A minibinder against Lactobacillus ribosomal protein S20

The target is 30S ribosomal protein S20 from Lactobacillus, modelled with this sequence: MAQSKEEHRIKNREAMRRKRAALREAAANGNKDAQETIKNYNARQNSLMNNKRKELIAKAKAGDKDAQEKLKAQRAKNALSLVYSYIKNKASLDELDELEFLAKNRLSYLEK

The starting binder has 63 residues: GPTLADILLVAEVLENPDDPEIVQKFQDEYGVTDPEDVKALMKVMISYVYPDYDDDEIEGFFL

Predicted structure:
């Protein structure tokens, strides 16, 4: 019996999740082939996002109002993403201590 | 490399580079009065945070 189109899509998504989880586990355990595969996947995703943004920039420079609005909408999202990425990947212990202090002060203020 | 302070400043610029409070912050910090010079400084700071971006990509944050 043939699977429905939706059942096939669900099965494929689950299979892909399992493959990605296994890949991440192998990379965490030191498997160099897994580490290289993840690195190449991330590089490919970054390249695709950069190309899409470059297309929007070119259209906005040419006067495309829709592209201009899309770039404006992306700025706030980019700002938040930049801060989270820095905290996750680059912030020093001293910088993290400073952020924790500020967060605790803000929480104390809000709970008063 | 860029510090937390640099990251937070660039994040403010990305949200609204025309915000008078952000523009004034740059004027006070760097002693610059001409708004076009302020914009140039904003681009320098952005390029410090996004070192792989070319001039067109940086300009995109102002479009």
């Amino acid at each position: 019996m043939a699977q429905s189109k939706e059942e096939h899509r669900i099965k494929n998504r689950e299979a892909m999740r399992r493959k990605r989880a296994a890949l991440r586990e192998a990379a965490a355990n030191g498997n160099k082939d897994a580490q290289e595969t993840i690195k190449n996947y991330n590089a490919r995703q970054n390249s695709l996002m950069n190309n899409k943004r470059k297309e929007l920039i070119a259209k906005a420079k040419a006067g495309d109002k829709d592209a201009q609005e899309k770039l404006k909408a992306q700025r706030a999202k980019n700002a938040l993403s930049l801060v989270y990425s820095y905290i996750k990947n680059k912030a020093s212990l001293d910088e993290l201590d400073e952020l924790e202090f500020l967060a605790k002060n803000r929480l104390s203020y809000l709970e008063k | 490399g860029p510090t937390l302070a640099d990251i937070l400043l660039v994040a403010e610029v990305l949200e609204n580079p025309d915000d008078p409070e952000i523009v004034q912050k740059f004027q006070d910090e760097y002693g610059v009065t001409d708004p076009e010079d302020v914009k140039a400084l904003m681009k320098v700071m952005i390029s410090y945070v996004y070192p792989d971006y070319d001039d067109d990509e940086i300009e995109g944050f102002f479009l």

The site runs along the target's helices. Binder helix 1 lays L4, I7, L8, V10 and A11 against a largely hydrophobic strip made of target A79, L82, V83, Y86 and L99, while binder V49 and Y50 also reach target L82. The binder's helix 4 and tail meet a basic stretch around target R53, K54 and K61.

None of these binders has been made or tested, so structures and outcomes alike are computed. Each variant is built on and compared with the incumbent, the best design so far.

The first variant pairs E57D with L63A and is predicted to perform worse than the starting design. Binder E57 forms a salt bridge with target K54, and binder L63 rests against target A60, K61 and L71. With both shortened, the binder has no reliable placement. Lost reach or lost hydrophobic surface could be responsible.

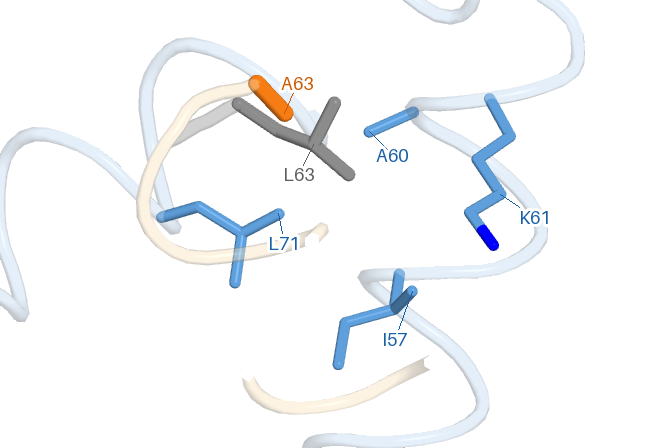
L63A overlaid on the earlier pose, with the old side chain gray, the new one orange, and target I57, A60, K61 and L71 blue. Throughout, dashed lines are the polar contacts of just the one model drawn; a bond that most other predictions lack is treated as absent in the text.

The F61L variant is expected to bind less tightly than the incumbent. Binder F61 lies against target R53 and makes a backbone hydrogen bond with target R75. The leucine model is too uncertain to read, though a flat ring may suit the arginine better than a branched side chain does.

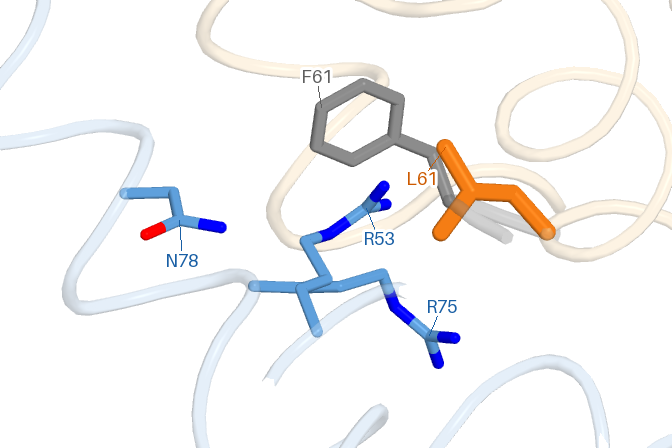
F61L overlaid on the earlier pose, near target R53, R75 and N78.

For Y50F, the prediction is looser binding. Binder Y50 contacts target L82, which phenylalanine could in principle do equally well, yet removing the hydroxyl leaves no well-defined complex. That contact does not explain the loss.

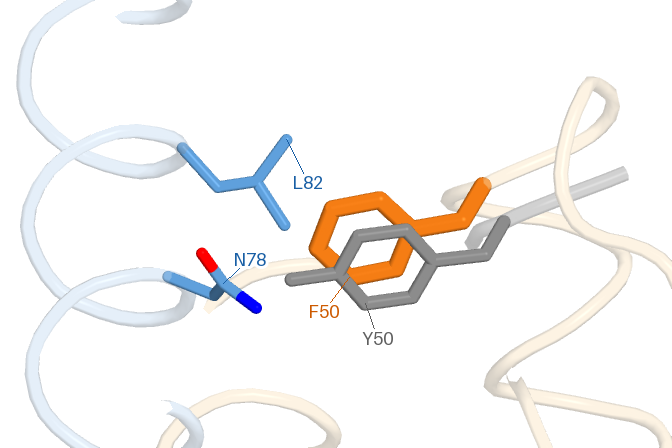
Y50F beside target N78 and L82.

The V49I form performs far better than the incumbent in the prediction. Valine touches only target L82, whereas isoleucine, one carbon larger, extends to target S85 and Y86, probably filling the space more completely. Binder P17, I46 and Y48 gain contacts with target R75, L82 and K90 respectively, while binder L14 loses its hold on target R75, N78 and A79. V49I is carried forward.

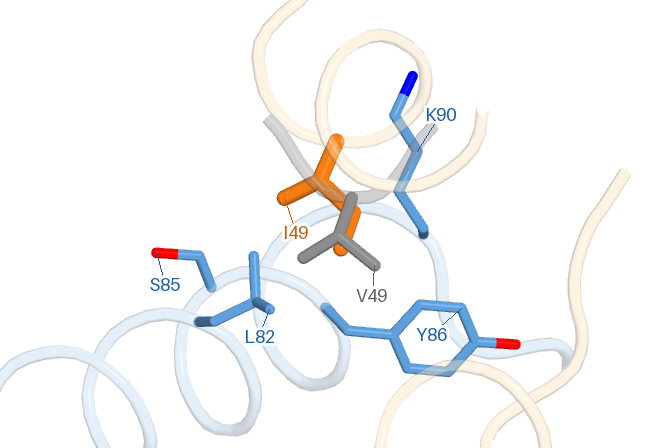
V49I with target L82, S85, Y86 and K90, the old binder overlaid on the new pose.

The L63G variant is expected to bind much less tightly. In the new incumbent the tail sits differently, with binder L63 against target N50, R53 and K54. Glycine has no side chain to cover the aliphatic stems of the basic residues and also loosens the backbone, which may be why no dependable pose emerges.

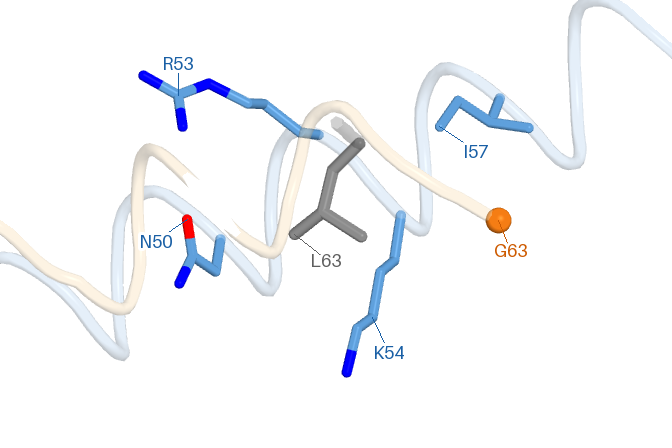
L63G overlaid on the earlier pose, near target N50, R53, K54 and I57.

With E57D alone, modelled binding is much looser. Binder E57 now only grazes target N46, while aspartate forms salt bridges with target R53 and K54, and binder D54 also pairs with that lysine. Meanwhile binder P17 loses its packing on target R75, and binder I49 and Y50 lose theirs on target S85. The new charge pairs seem to cost more valuable packing.

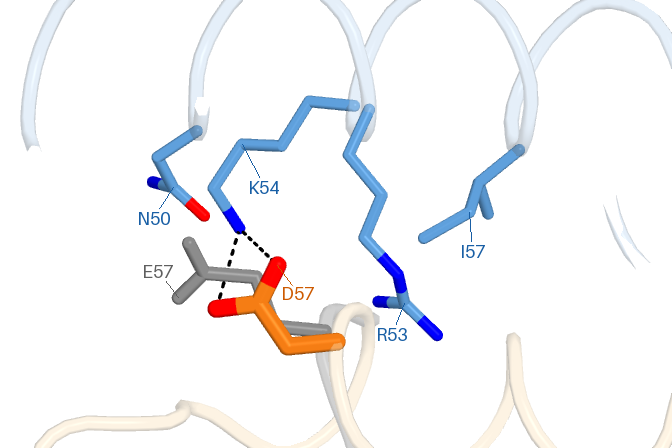
E57D with target N50, R53, K54 and I57, the old binder overlaid on the new pose.

The A11L form is predicted to perform worse than the incumbent. Binder A11 sits against target A79, and leucine keeps that contact while adding target V83. Facing alanines let helices approach closely, so the extra bulk may disturb the fit even as it touches more surface.

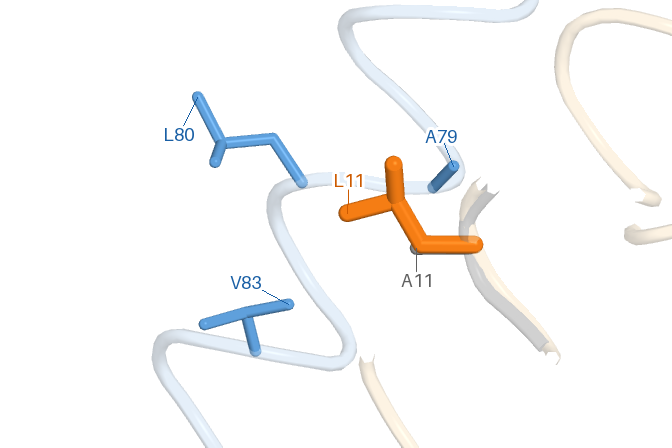
A11L facing target A79, L80 and V83.

The variant with I49Q and L63Q is expected to bind much less tightly. Binder Q49 keeps the isoleucine's neighbours and hydrogen-bonds to target S85, but binder Y50 loses its own bond to that serine. Binder Q63 retains target R53 and gives up target N50 and K54. Polar amides are costly to bury, which could matter at either position.

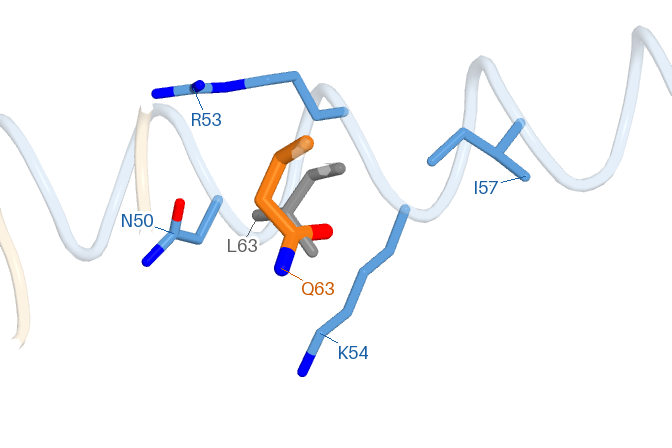
L63Q beside target N50, R53, K54 and I57.

For A11W, the prediction is much looser binding. Tryptophan spreads from target A79 to L80 and V83, and binder L14 and L63 pick up target A79 and I57 respectively. The added contacts do not explain the loss, but the trend from alanine through leucine to tryptophan suggests limited room.

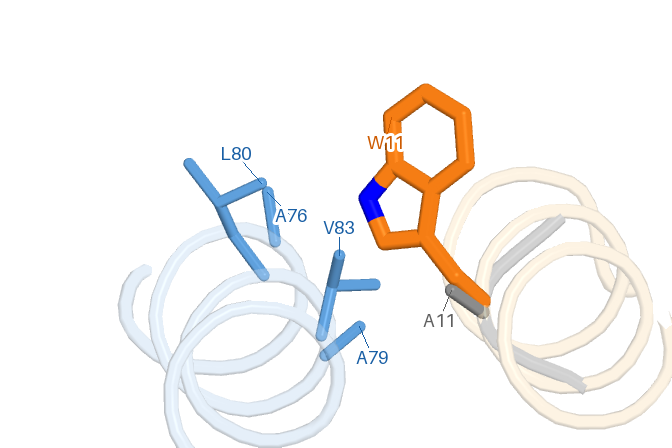
A11W with target A76, A79, L80 and V83, the old binder overlaid on the new pose.

The P17E form performs on a par with the incumbent in the prediction. Either residue in this binder loop leans on target R75, and the glutamate makes no salt bridge despite its complementary charge. Proline stays.

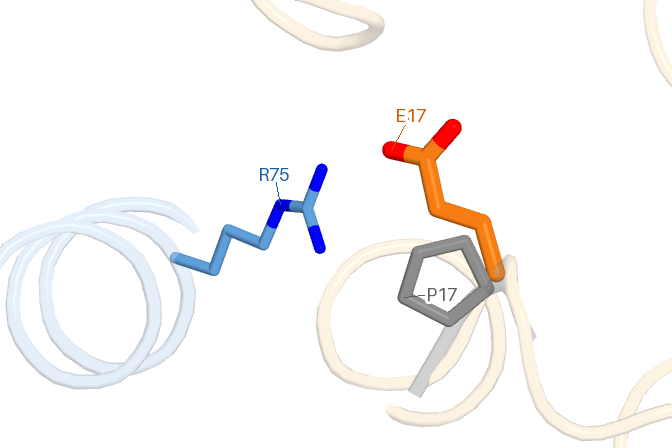
P17E beside target R75.

The D56L variant is expected to bind much less tightly. Binder D56 only brushes target N50, yet with leucine the binder cannot be placed reliably. So light a contact hardly explains the result, though a greasy side chain may be poorly suited to these polar surroundings.

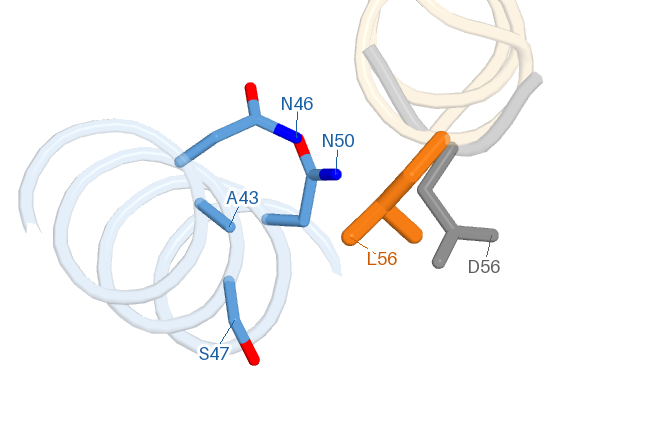
D56L overlaid on the earlier pose, near target A43, N46, S47 and N50.

With E15D and L63A together, modelled binding is much looser. The incumbent sets E15 against target A76 and its L63 against target N50, R53 and K54. Shortening both leaves the pose uncertain. This fits the other losses on replacing binder L63, although E15D may contribute.

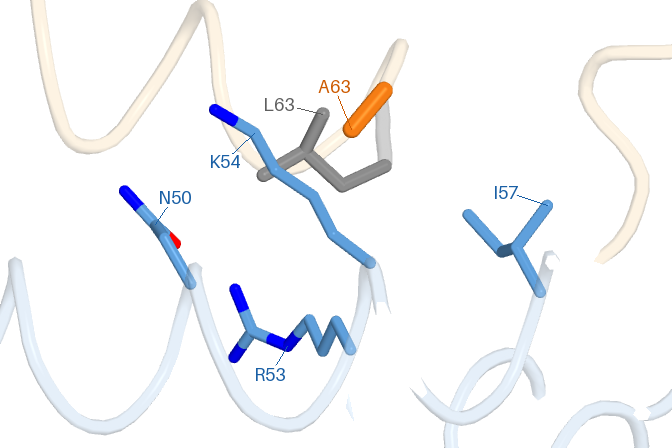
L63A overlaid on the earlier pose, near target N50, R53, K54 and I57.

The D56E form is predicted to perform about as well as the incumbent. Glutamate skims target N46 as well as N50, without engaging either firmly. Set beside the leucine result, this suggests that charge or polarity matters more here than length. Aspartate is retained.

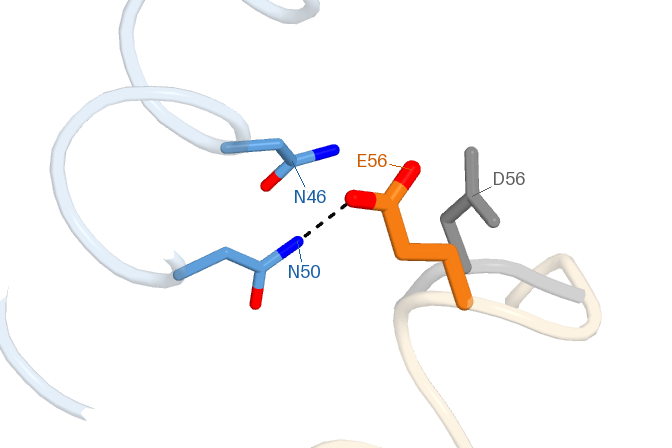
D56E near target N46 and N50.

The variant with A11G and E57D is expected to bind about as well as the incumbent. Glycine nearly lets go of target A79, binder D57 hydrogen-bonds to target N46, and binder L63 gains target I57. The aspartate thus takes a different partner than it does when introduced alone. Perhaps the smaller residue at 11 lets the binder settle differently, but the contacts do not establish that. Neither edit is kept.

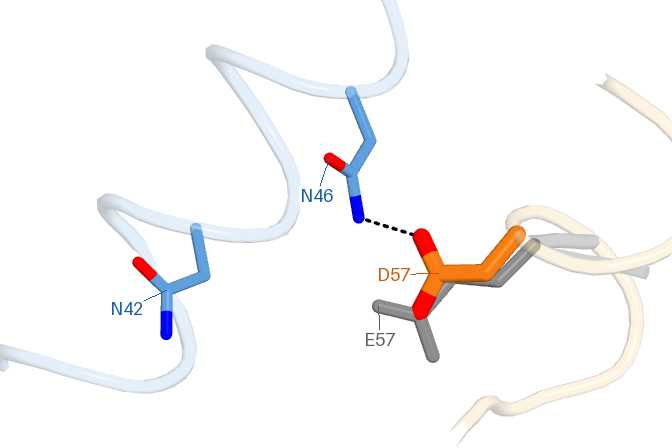
E57D near target N42 and N46.

For D54S with G60A, the prediction is tighter binding. Binder position 54 has no persistent target contact before or after. At 60, a backbone hydrogen bond with target R53 gives way to packing against it, and binder D18 gains a salt bridge to target R75, while binder D56 and L63 settle on target N46 and Q74 respectively. Alanine may also steady helix 4, though the credit cannot be divided between the edits. Both are carried forward.

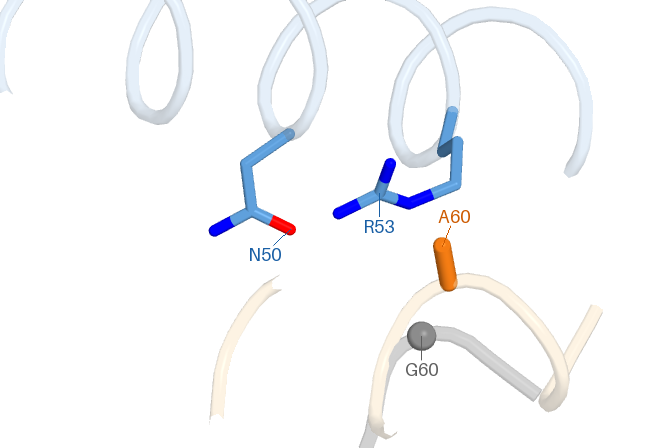
G60A beside target N50 and R53.

The form with L4R and Y50A is predicted to perform far worse. Binder L4 nestles among target Y86, E95 and L99, and binder Y50 covers target L82 while hydrogen-bonding to target S85 and the backbone of target S81. The variant has no trustworthy pose. Putting charge into a largely hydrophobic site and removing the ring are both plausible causes.

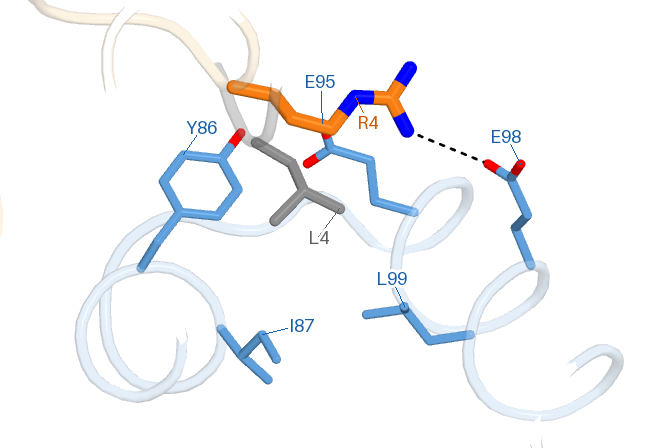
L4R among target Y86, I87, E95, E98 and L99.

The variant with I7F and E15W is expected to bind less tightly. Phenylalanine keeps target L82 and Y86 but loses target V83, while tryptophan extends from target A76 to A79 and L80. Backbone hydrogen bonds from binder P2 to target Y86 and from binder Y48 to target K90 disappear, suggesting that the added bulk nudges the binder out of place.

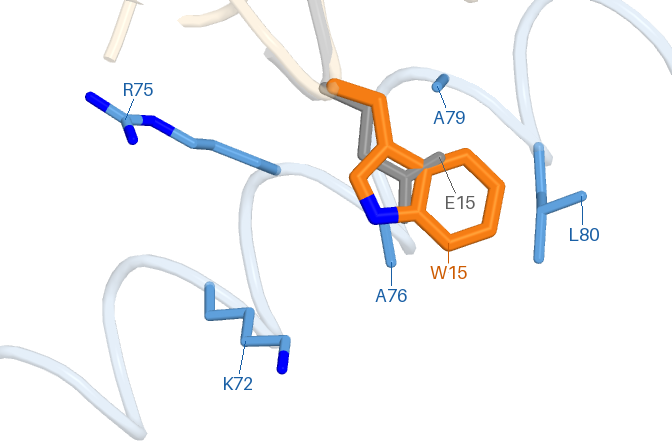
E15W near target K72, R75, A76, A79 and L80.

With T3V and A60G, modelled binding is looser. Valine rests on target Y86, which threonine only grazes, and glycine returns to a backbone hydrogen bond with target R53. Despite some new packing by binder E57 and L63, binder P2, V10 and D18 lose their contacts with target Y86, L82 and R75 respectively. This is consistent with alanine being useful at 60, but T3V clouds the comparison.

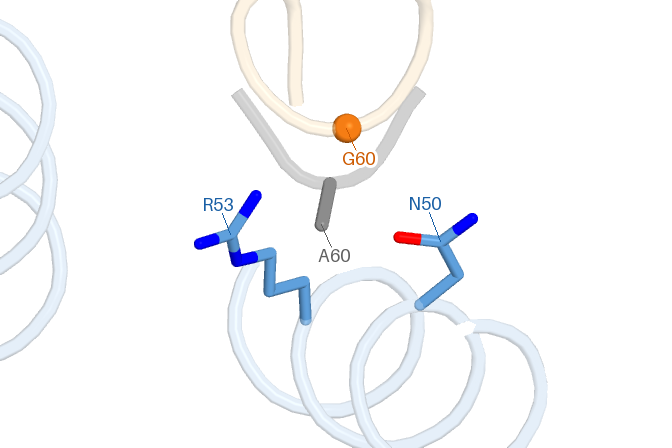
A60G beside target N50 and R53.

The form with L4Y and L14Y performs far worse in the prediction. Binder Y4 keeps the leucine's contacts and adds target V83 and I87. Where binder L14 hardly engages, tyrosine lies on target R75, N78 and A79 and hydrogen-bonds to the asparagine. Binder P2, V10 and D18 again lose their partners, so accommodating the rings may disrupt the surrounding fit.

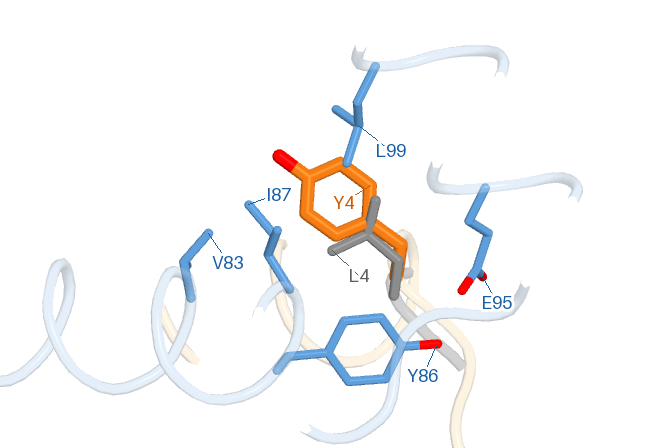
L4Y among target V83, Y86, I87, E95 and L99.

The best design overall carries V49I, D54S and G60A. It has a confidently modelled interface and is predicted to be far better than the start: GPTLADILLVAEVLENPDDPEIVQKFQDEYGVTDPEDVKALMKVMISYIYPDYSDDEIEAFFL

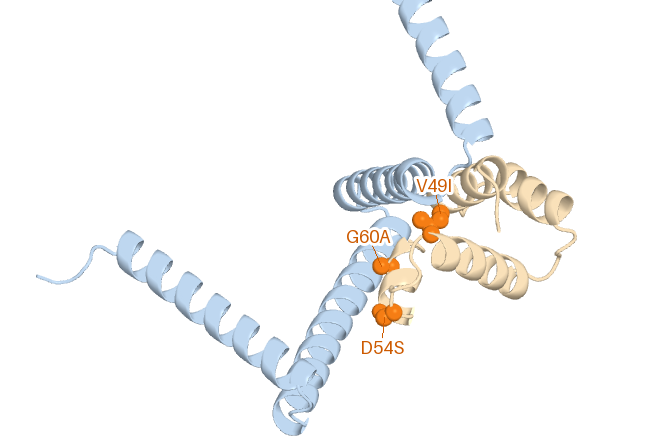
The final complex, with the target pale blue, the binder pale orange, and the side chains changed by V49I, D54S and G60A as orange spheres.

The predictions favor a close hydrophobic fit around target L82, V83 and Y86, supplied by binder L4, I7, L8, V10, I46, I49 and F61. Isoleucine at 49 is the only edit shown to help on its own. Beside it, binder position 50 appears to need tyrosine, whose ring and hydroxyl suit target L82 and the neighbouring serines. Binder position 11 is best kept small opposite target A79.

At the more polar end, the favored arrangement has an acidic residue at binder 56 near target N46, alanine at binder 60 against target R53 (with serine at binder 54), and leucine at binder 63 against target R53, L71, Q74 and R75. Every variant that replaces this leucine fares worse. The salt bridge from binder D18 to target R75 and the backbone hydrogen bonds of binder P2 and Y48 complete the interface.

The predictions disfavor large aromatics added along helix 1, polar replacements for the hydrophobic anchors, a leucine at binder 56 and a trimmed side chain at the tail, though several of these were seen only in paired edits. Extra contacts, even salt bridges, tend to be a poor trade when they displace packing that already fits.